Biochemist: The target is TusB, a sulfurtransferase complex subunit from Gammaproteobacteria: MTGRVHVLSKAPDHPRHQRCLTMLGPGDTLVLTATALKRLAHREPLDGVQAGRILALTEAPENLTLPPGCTAITHAAFVEQVLTAHQPVFW

The starting binder is a 116-residue nanobody: QVQLQESGGGLVQPGGSLRLSCAASGDVDDIYMIGWYRQSPGKQRELVATISEDGYTYHVYSVKGRFTISRENAKNAWYLQMNSLKPEDTGVYYCHARIEGSDSSWGQGTQVTVSS

Modelled complex:
Amino acid sequence: MTGRVHVLSKAPDHPRHQRCLTMLGPGDTLVLTATALKRLAHREPLDGVQAGRILALTEAPENLTLPPGCTAITHAAFVEQVLTAHQPVFW
Amino acid sequence: QVQLQESGGGLVQPGGSLRLSCAASGDVDDIYMIGWYRQSPGKQRELVATISEDGYTYHVYSVKGRFTISRENAKNAWYLQMNSLKPEDTGVYYCHARIEGSDSSWGQGTQVTVSS
């Protein structure tokens, strides 16, 4: 029942990137850093991801086109809203 | 395992400055985020400032503009520069590391006392 926050900082070609994505469930929140977002601005960056909420860490959301279901969050908002309410897993 | 050791606390008059240091040892490459927390007598430990592995910083409203968290690039050390100190800043200051996975580490704390 209790969802986890997963912070993914590995690029798509890193083994832990795909491992993280396969471990997600519908109650989980996925937070993607800039490195994890590299090469994701394509057709199928988040295909099959089961997380109920997907957040992209960026300080310049106006310069970033995000896939459907992915929302931008600044570092300050991430600290205030996510880290204070959850104990995340860092990948 | 990551071990943290704080230093630089002390007694200072209102308006004064202190620089806290946090030195890390052990599996330091596993550190994803460093934070400074403080605990006043009779209160819960509260966040003061954080710095991410990418260098982005966050400071809580009550210290913004007076405190600055930073990292020493060539060392496994982090700092909290505290300026314009007030009696309300009195407390034990702890360094905290968020580590790969869901693990974390706390230092032993360093006392900061702001008094006339």

Where do they meet?

Structural biologist: Every structure and effect here is a prediction, and none rests on a binding measurement. The site spans the target's helical stretch from H75 to T84, its strand from V89 to W91, and nearby S9, K10, R16 and R19. Numbering runs sequentially along each chain, without an antibody scheme.

In the nanobody's CDR1, Y32 rests against target F90 and M33 against L83. In CDR2, Y56 meets target E59 and H75, while Y58 covers A76, V79 and E80. In CDR3, R98 lies across target L83 and F90, E100 pairs with R16, and G101 and S102 hydrogen-bond to F90 and Q87. Each mutant is compared with the template, the best design so far.

Biochemist: What happens with E53H in CDR2, plus I99Y and G101W in CDR3?

Structural biologist: Predicted binding is reduced. In the template, E53 and I99 only graze target S9 and F90, while G101 makes a backbone hydrogen bond with F90. The mutant has no reliable docked position. Added bulk may crowd the strand, but I can't single out a mutation.

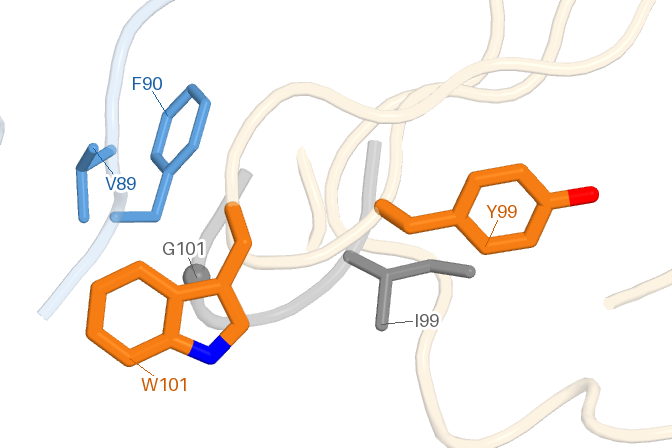
G101W and I99Y near target V89 and F90, with old side chains in gray, new ones in orange and target residues in blue. Dashes in these pictures mark polar contacts in a single prediction; a bond that most other predictions lack is treated as absent in the text.

Biochemist: And Y58R alone, in CDR2?

Structural biologist: It greatly reduces predicted binding, and the complex can't be modelled with confidence. The tyrosine covers target A76, V79 and E80 and hydrogen-bonds to E80. Arginine could in principle pair with that glutamate, but a flexible, charged chain is probably a poor cover for alanine and valine.

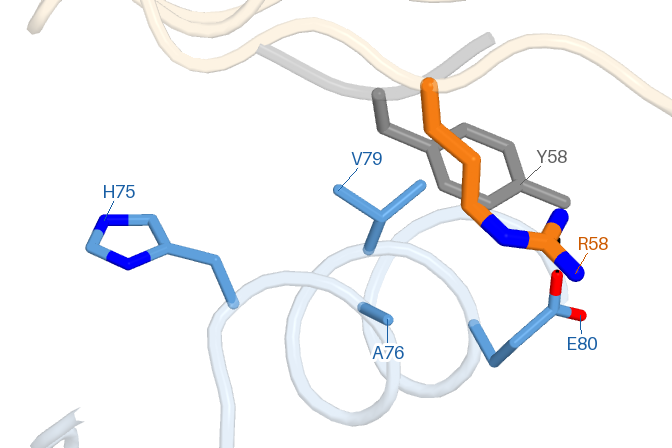
Y58R beside target H75, A76, V79 and E80.

Biochemist: How about Y32L, S52T and I99V, one in each CDR?

Structural biologist: Predicted binding is sharply reduced, with no dependable pose. S52 and I99 hardly reach target H75 and F90, whereas Y32 sits against F90. Losing that aromatic pairing is a plausible cause, though the mutations aren't separated.

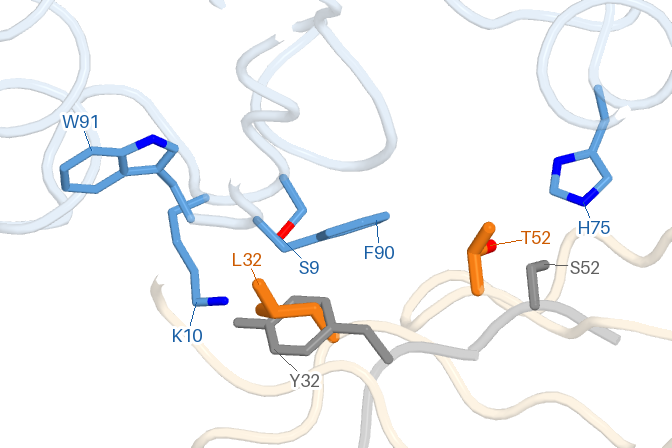
Y32L and S52T with target S9, K10, H75, F90 and W91.

Biochemist: What does M33Y do in CDR1?

Structural biologist: Predicted binding is greatly improved, and this mutant becomes the template. Methionine leans only on target L83. Tyrosine nestles among H75, F78, L83 and F90 and hydrogen-bonds to H75. Its ring seems to fill a largely hydrophobic hollow while its hydroxyl finds a polar partner. Binder R98 also gains hydrogen bonds to the backbone of target L83 and H86.

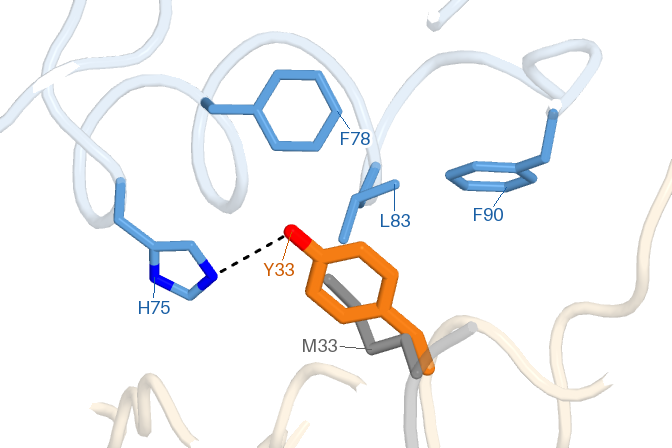
M33Y among target H75, F78, L83 and F90.

Biochemist: Suppose we take Y33N together with Y56I in CDR2.

Structural biologist: That brings a large reduction in predicted binding, and the placement becomes uncertain. Asparagine can hydrogen-bond, but is probably too short and polar to fill the hollow around target F78 and L83. Y56I also removes a ring lying against target E59 and H75, so either mutation could contribute.

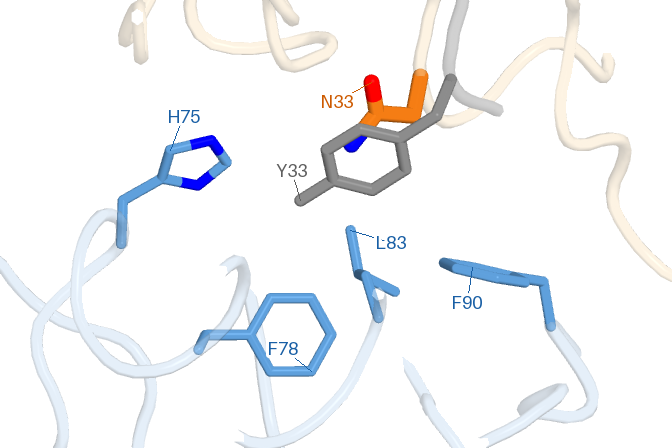
Y33N with target H75, F78, L83 and F90.

Biochemist: What about R98N and G101S in CDR3?

Structural biologist: Predicted binding is reduced. N98 still meets target F90, but lacks arginine's contact with L83 and its hydrogen bonds to the L83 and H86 backbone. S101 loses glycine's backbone bond with F90. Binder Y32 gains a hydrogen bond to target S9, and E100 a salt bridge with K10, apparently without making up the loss.

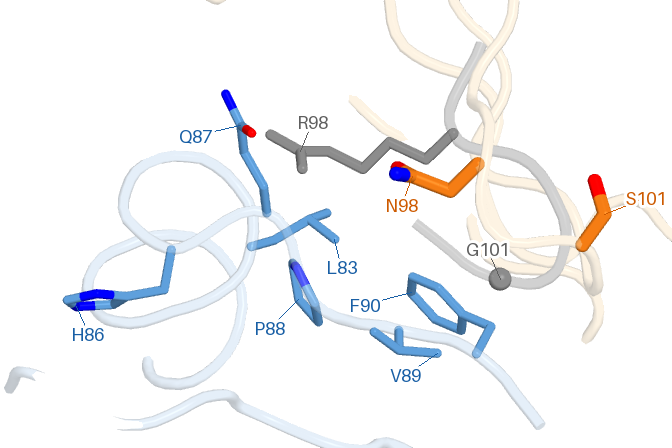
R98N and G101S along target L83, H86, V89 and F90.

Biochemist: And R98Y with E100Y, in the same loop?

Structural biologist: The pair improves predicted binding, so both enter the template. Y98 keeps the contacts with target L83 and F90 and the bond to the L83 backbone, though not to H86. Y100 gives up the salt bridge with target R16, but lies against R16 and W91 and hydrogen-bonds to R19.

Meanwhile, binder D30 takes over the salt bridge, and Y32 bonds to R16 and meets W91. Broader nonpolar contact, with R16 still paired, may explain the gain, but neither mutation can claim it alone.

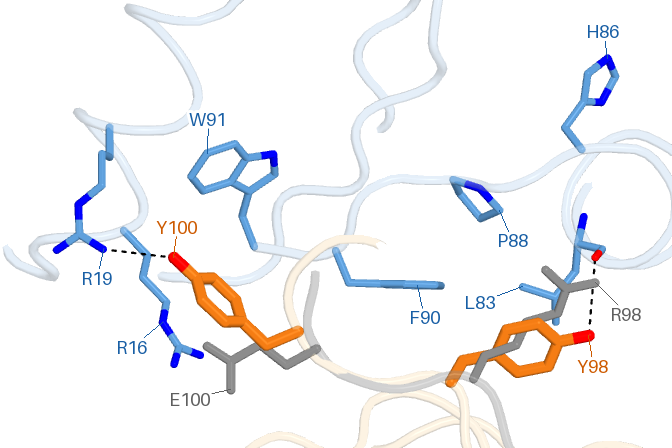
R98Y and E100Y with target R16, R19, L83, F90 and W91.

Biochemist: What follows from Y100L?

Structural biologist: Predicted binding is essentially unchanged, and the template keeps Y100. Leucine still lies against target R16 and W91, without the hydrogen bond to R19. Binder D30 also loses its salt bridge, Y32 its bond to target K10, and Y98 its bond to the L83 backbone. I infer that nonpolar contact matters more here than those polar links.

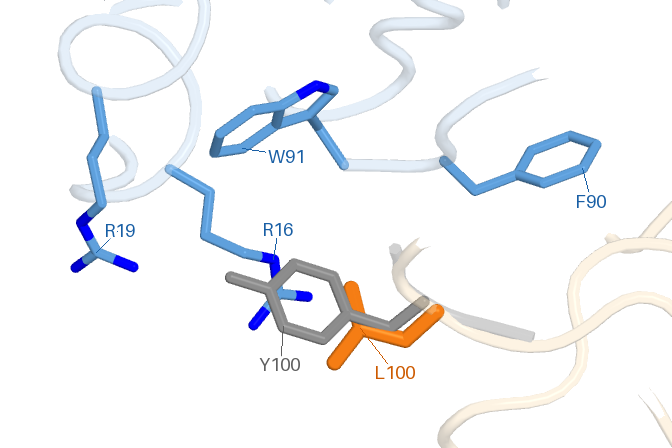
Y100L near target R16, R19, F90 and W91.

Biochemist: How does a mutant with Y33N, T50W and Y98V fare, spanning all the CDRs?

Structural biologist: Its predicted binding is heavily reduced. N33 leaves the hollow and merely brushes target F90, while V98 keeps F90 but loses L83. Binder Y32 loses its bond to K10. Where threonine only skims the helix, W50 spreads over target H75, F78, V79 and L83. It covers much of Y33's old ground, yet that doesn't rescue this combination.

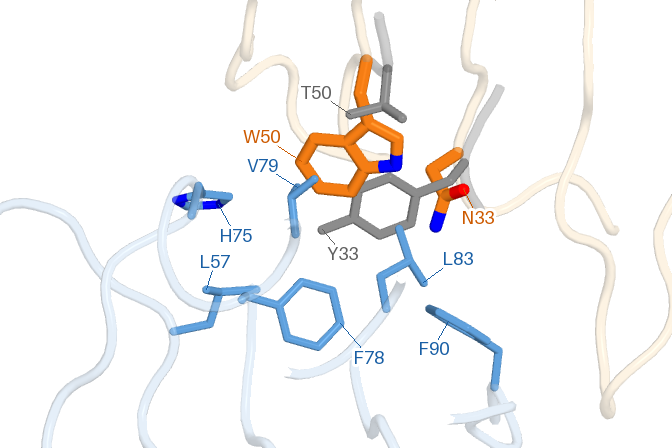
Y33N and T50W with target H75, F78, V79, L83 and F90.

Biochemist: What about D30S in CDR1 with G101L in CDR3?

Structural biologist: Predicted binding is strongly reduced. S30 drops the salt bridge with target R16. L101 keeps the backbone bond with F90 and adds contact with R16 and W91. Binder Y100 gains contacts with target S9 and F90, but Y32 loses its hydrogen bonds to K10, R16 and the W91 backbone. That wider disruption may be the cost, since the Y100L mutant tolerates losing the salt bridge.

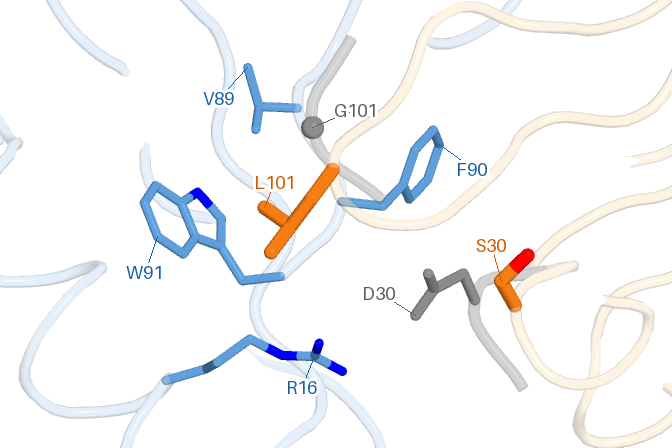
G101L and D30S with target R16, V89, F90 and W91.

Biochemist: And G101L with E53R and Y56A in CDR2?

Structural biologist: Here predicted binding is improved, and all three mutations carry forward. L101 now lies against target V89 and W91, adding hydrophobic contact that glycine can't offer while keeping the backbone bond with F90. A56 retains target H75 but loses E59. R53 trades glutamate's hydrogen bond with target S9 for a position near the like-charged K10, which doesn't explain a gain. Leucine is the likeliest contributor, but it isn't isolated, and it fares differently alongside D30S.

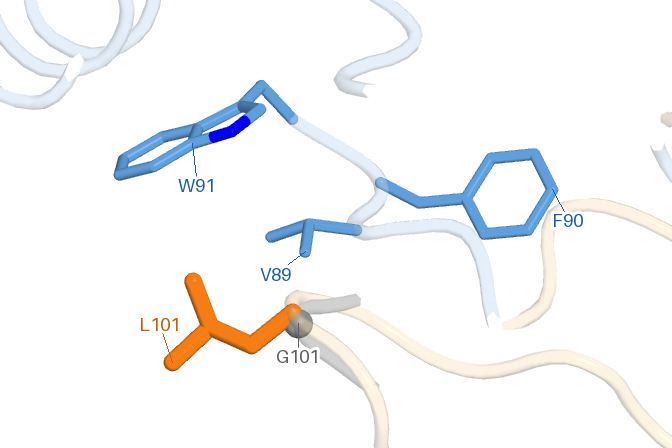
G101L beside target V89, F90 and W91.

Biochemist: What comes of Y33L, A56N and Y100D, across the three loops?

Structural biologist: A steep reduction in predicted binding. L33 keeps only target L83, losing H75, F78 and F90, while N56 meets H75 as alanine does. D100 stays against W91 and forms a salt bridge with target K10, but leaves R16. Binder D30 and Y32 lose their links to R16, and Y32 its bond to K10, despite reaching target T33. An underfilled hollow and a disturbed basic patch could both contribute.

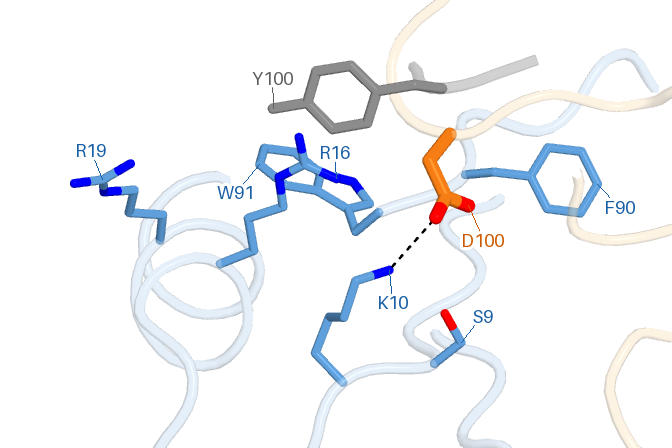
Y100D near target K10, R16, R19, F90 and W91.

Biochemist: How do D54S and Y58R do together in CDR2?

Structural biologist: Predicted binding is much reduced, and no trustworthy pose emerges. D54 only skims target A34, whereas Y58 covers A76, V79 and E80. Since Y58R alone has a similar effect on the starting design, it is the stronger suspect.

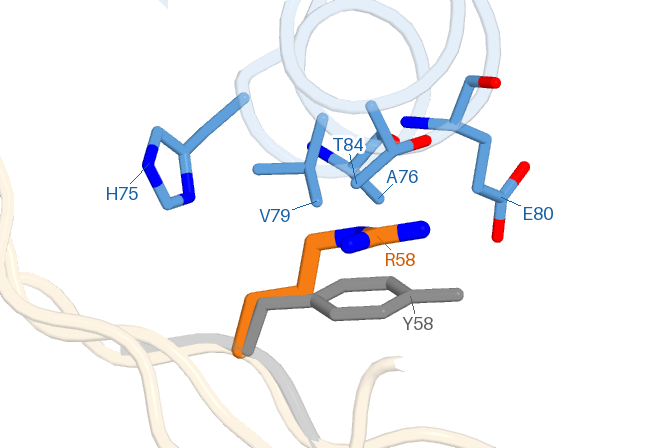
Y58R with target H75, A76, V79, E80 and T84, the mutant overlaid on the template's pose.

Biochemist: And S52R by itself, also in CDR2?

Structural biologist: It reduces predicted binding. Serine scarcely reaches target H75, and arginine makes only glancing contact with H75 and L57, so local contacts explain little. Farther away, binder Y100 gains target F90, but D30 loses R16 and Y32 loses its bonds to K10 and R16. The long side chain may shift how the nanobody sits.

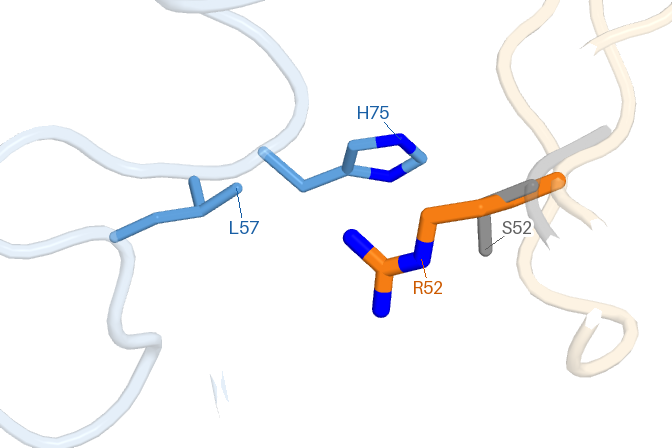
S52R near target L57 and H75.

Biochemist: What about Y32P in CDR1, with I99L and S102M in CDR3?

Structural biologist: Predicted binding is reduced by a wide margin. P32 still meets target F90, but loses tyrosine's contact with W91 and its hydrogen bonds to K10, R16 and the W91 backbone. Proline may also reshape the loop. L99 stays as peripheral as isoleucine, while M102 gains target R4, Q87 and V89. Binder Y100 shifts from R16 toward K10 and F90, D30 loses R16, and L101 loses V89. Y32P is the most plausible cause, though not a proven one.

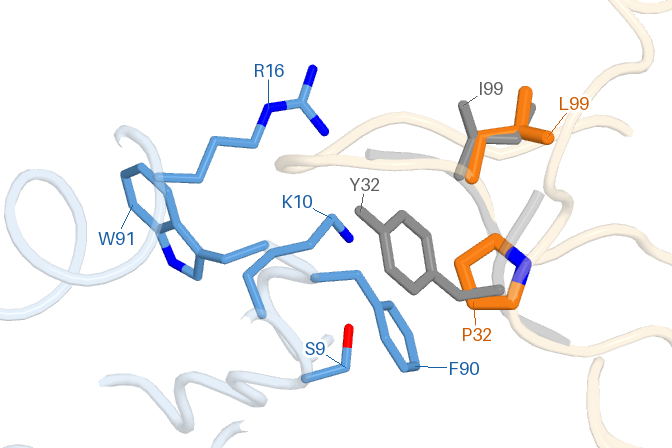
Y32P and I99L with target S9, K10, R16, F90 and W91.

Biochemist: Consider Y58L in CDR2 and L101F in CDR3.

Structural biologist: Together they greatly reduce predicted binding. F101 preserves leucine's contacts with target V89 and W91 and the backbone bond with F90. L58 still covers target A76 and V79, but neither touches nor hydrogen-bonds to E80. That points toward position 58, where hydrophobicity alone seems insufficient.

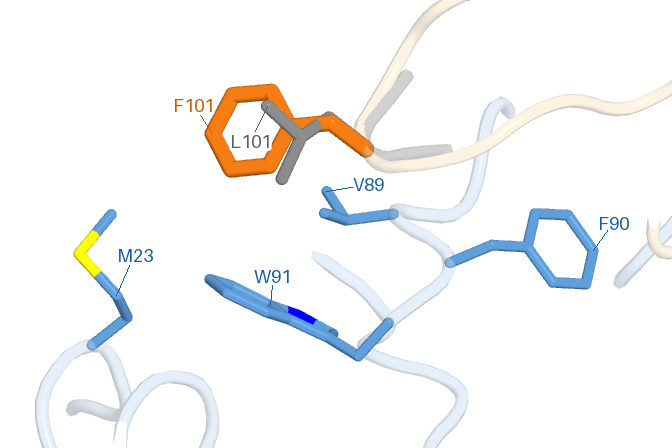
L101F with target M23, V89, F90 and W91.

Biochemist: And D54P with Y58Q, both in CDR2?

Structural biologist: Again, predicted binding is sharply reduced. P54 loses aspartate's faint contact with target A34. Q58 stays against A76 and V79, but fails to engage E80 despite its polar amide. Tyrosine's ring may be needed to hold a donor in the right place, although proline could also distort the loop.

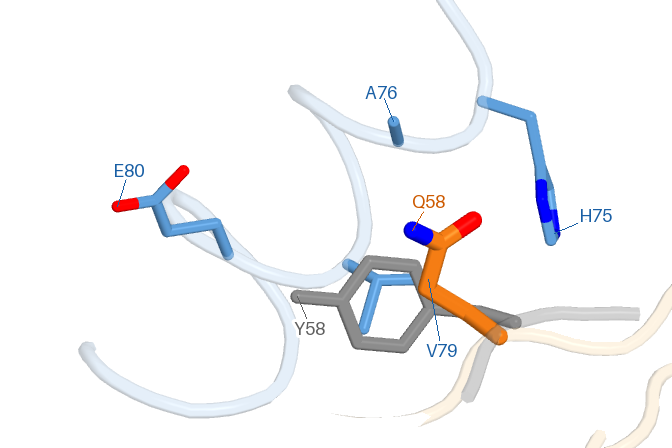
Y58Q beside target H75, A76, V79 and E80.

Biochemist: Which design comes out best overall?

Structural biologist: The one carrying M33Y, E53R, Y56A, R98Y, E100Y and G101L. Its predicted binding is greatly improved over the start, and its interface is confidently modelled. Its sequence is: QVQLQESGGGLVQPGGSLRLSCAASGDVDDIYYIGWYRQSPGKQRELVATISRDGATYHVYSVKGRFTISRENAKNAWYLQMNSLKPEDTGVYYCHAYIYLSDSSWGQGTQVTVSS

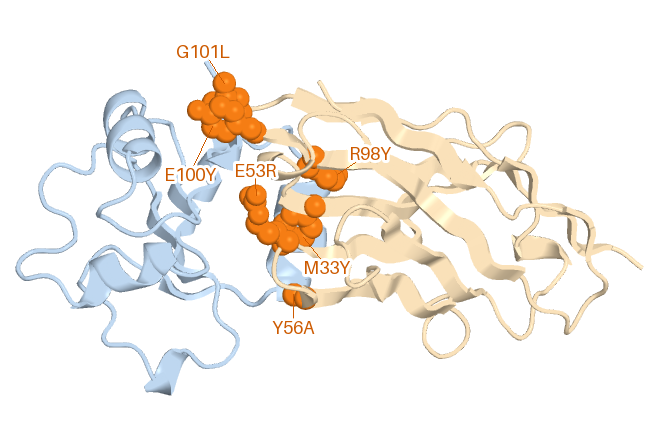
The whole final complex, with the target in pale blue, the binder in pale orange and side chains that differ from the start as orange spheres.

Biochemist: So what does this target want from a binder?

Structural biologist: The predictions favor tyrosines that combine nonpolar cover with a well-placed hydroxyl. The clearest cases are binder Y33, among target H75, F78, L83 and F90, and Y58, over A76 and V79 with a bond to E80. Binder Y32 appears to tie target F90 and W91 to K10 and R16, with D30 supplying a nearby negative charge.

In CDR3, they favor a large side chain such as tyrosine at 98 against target L83 and F90, and tyrosine or leucine at 100 against R16 and W91. Leucine at 101 fits against V89 and W91 in the best design, with its backbone bonded to F90, though its own contribution is uncertain.

They argue against arginine at binder positions 52 and 58 and, from combined mutations, against smaller replacements for the tyrosines at 32, 33, 58 and 98. New salt bridges or extra contacts elsewhere don't compensate in the mutants that weaken this aromatic core.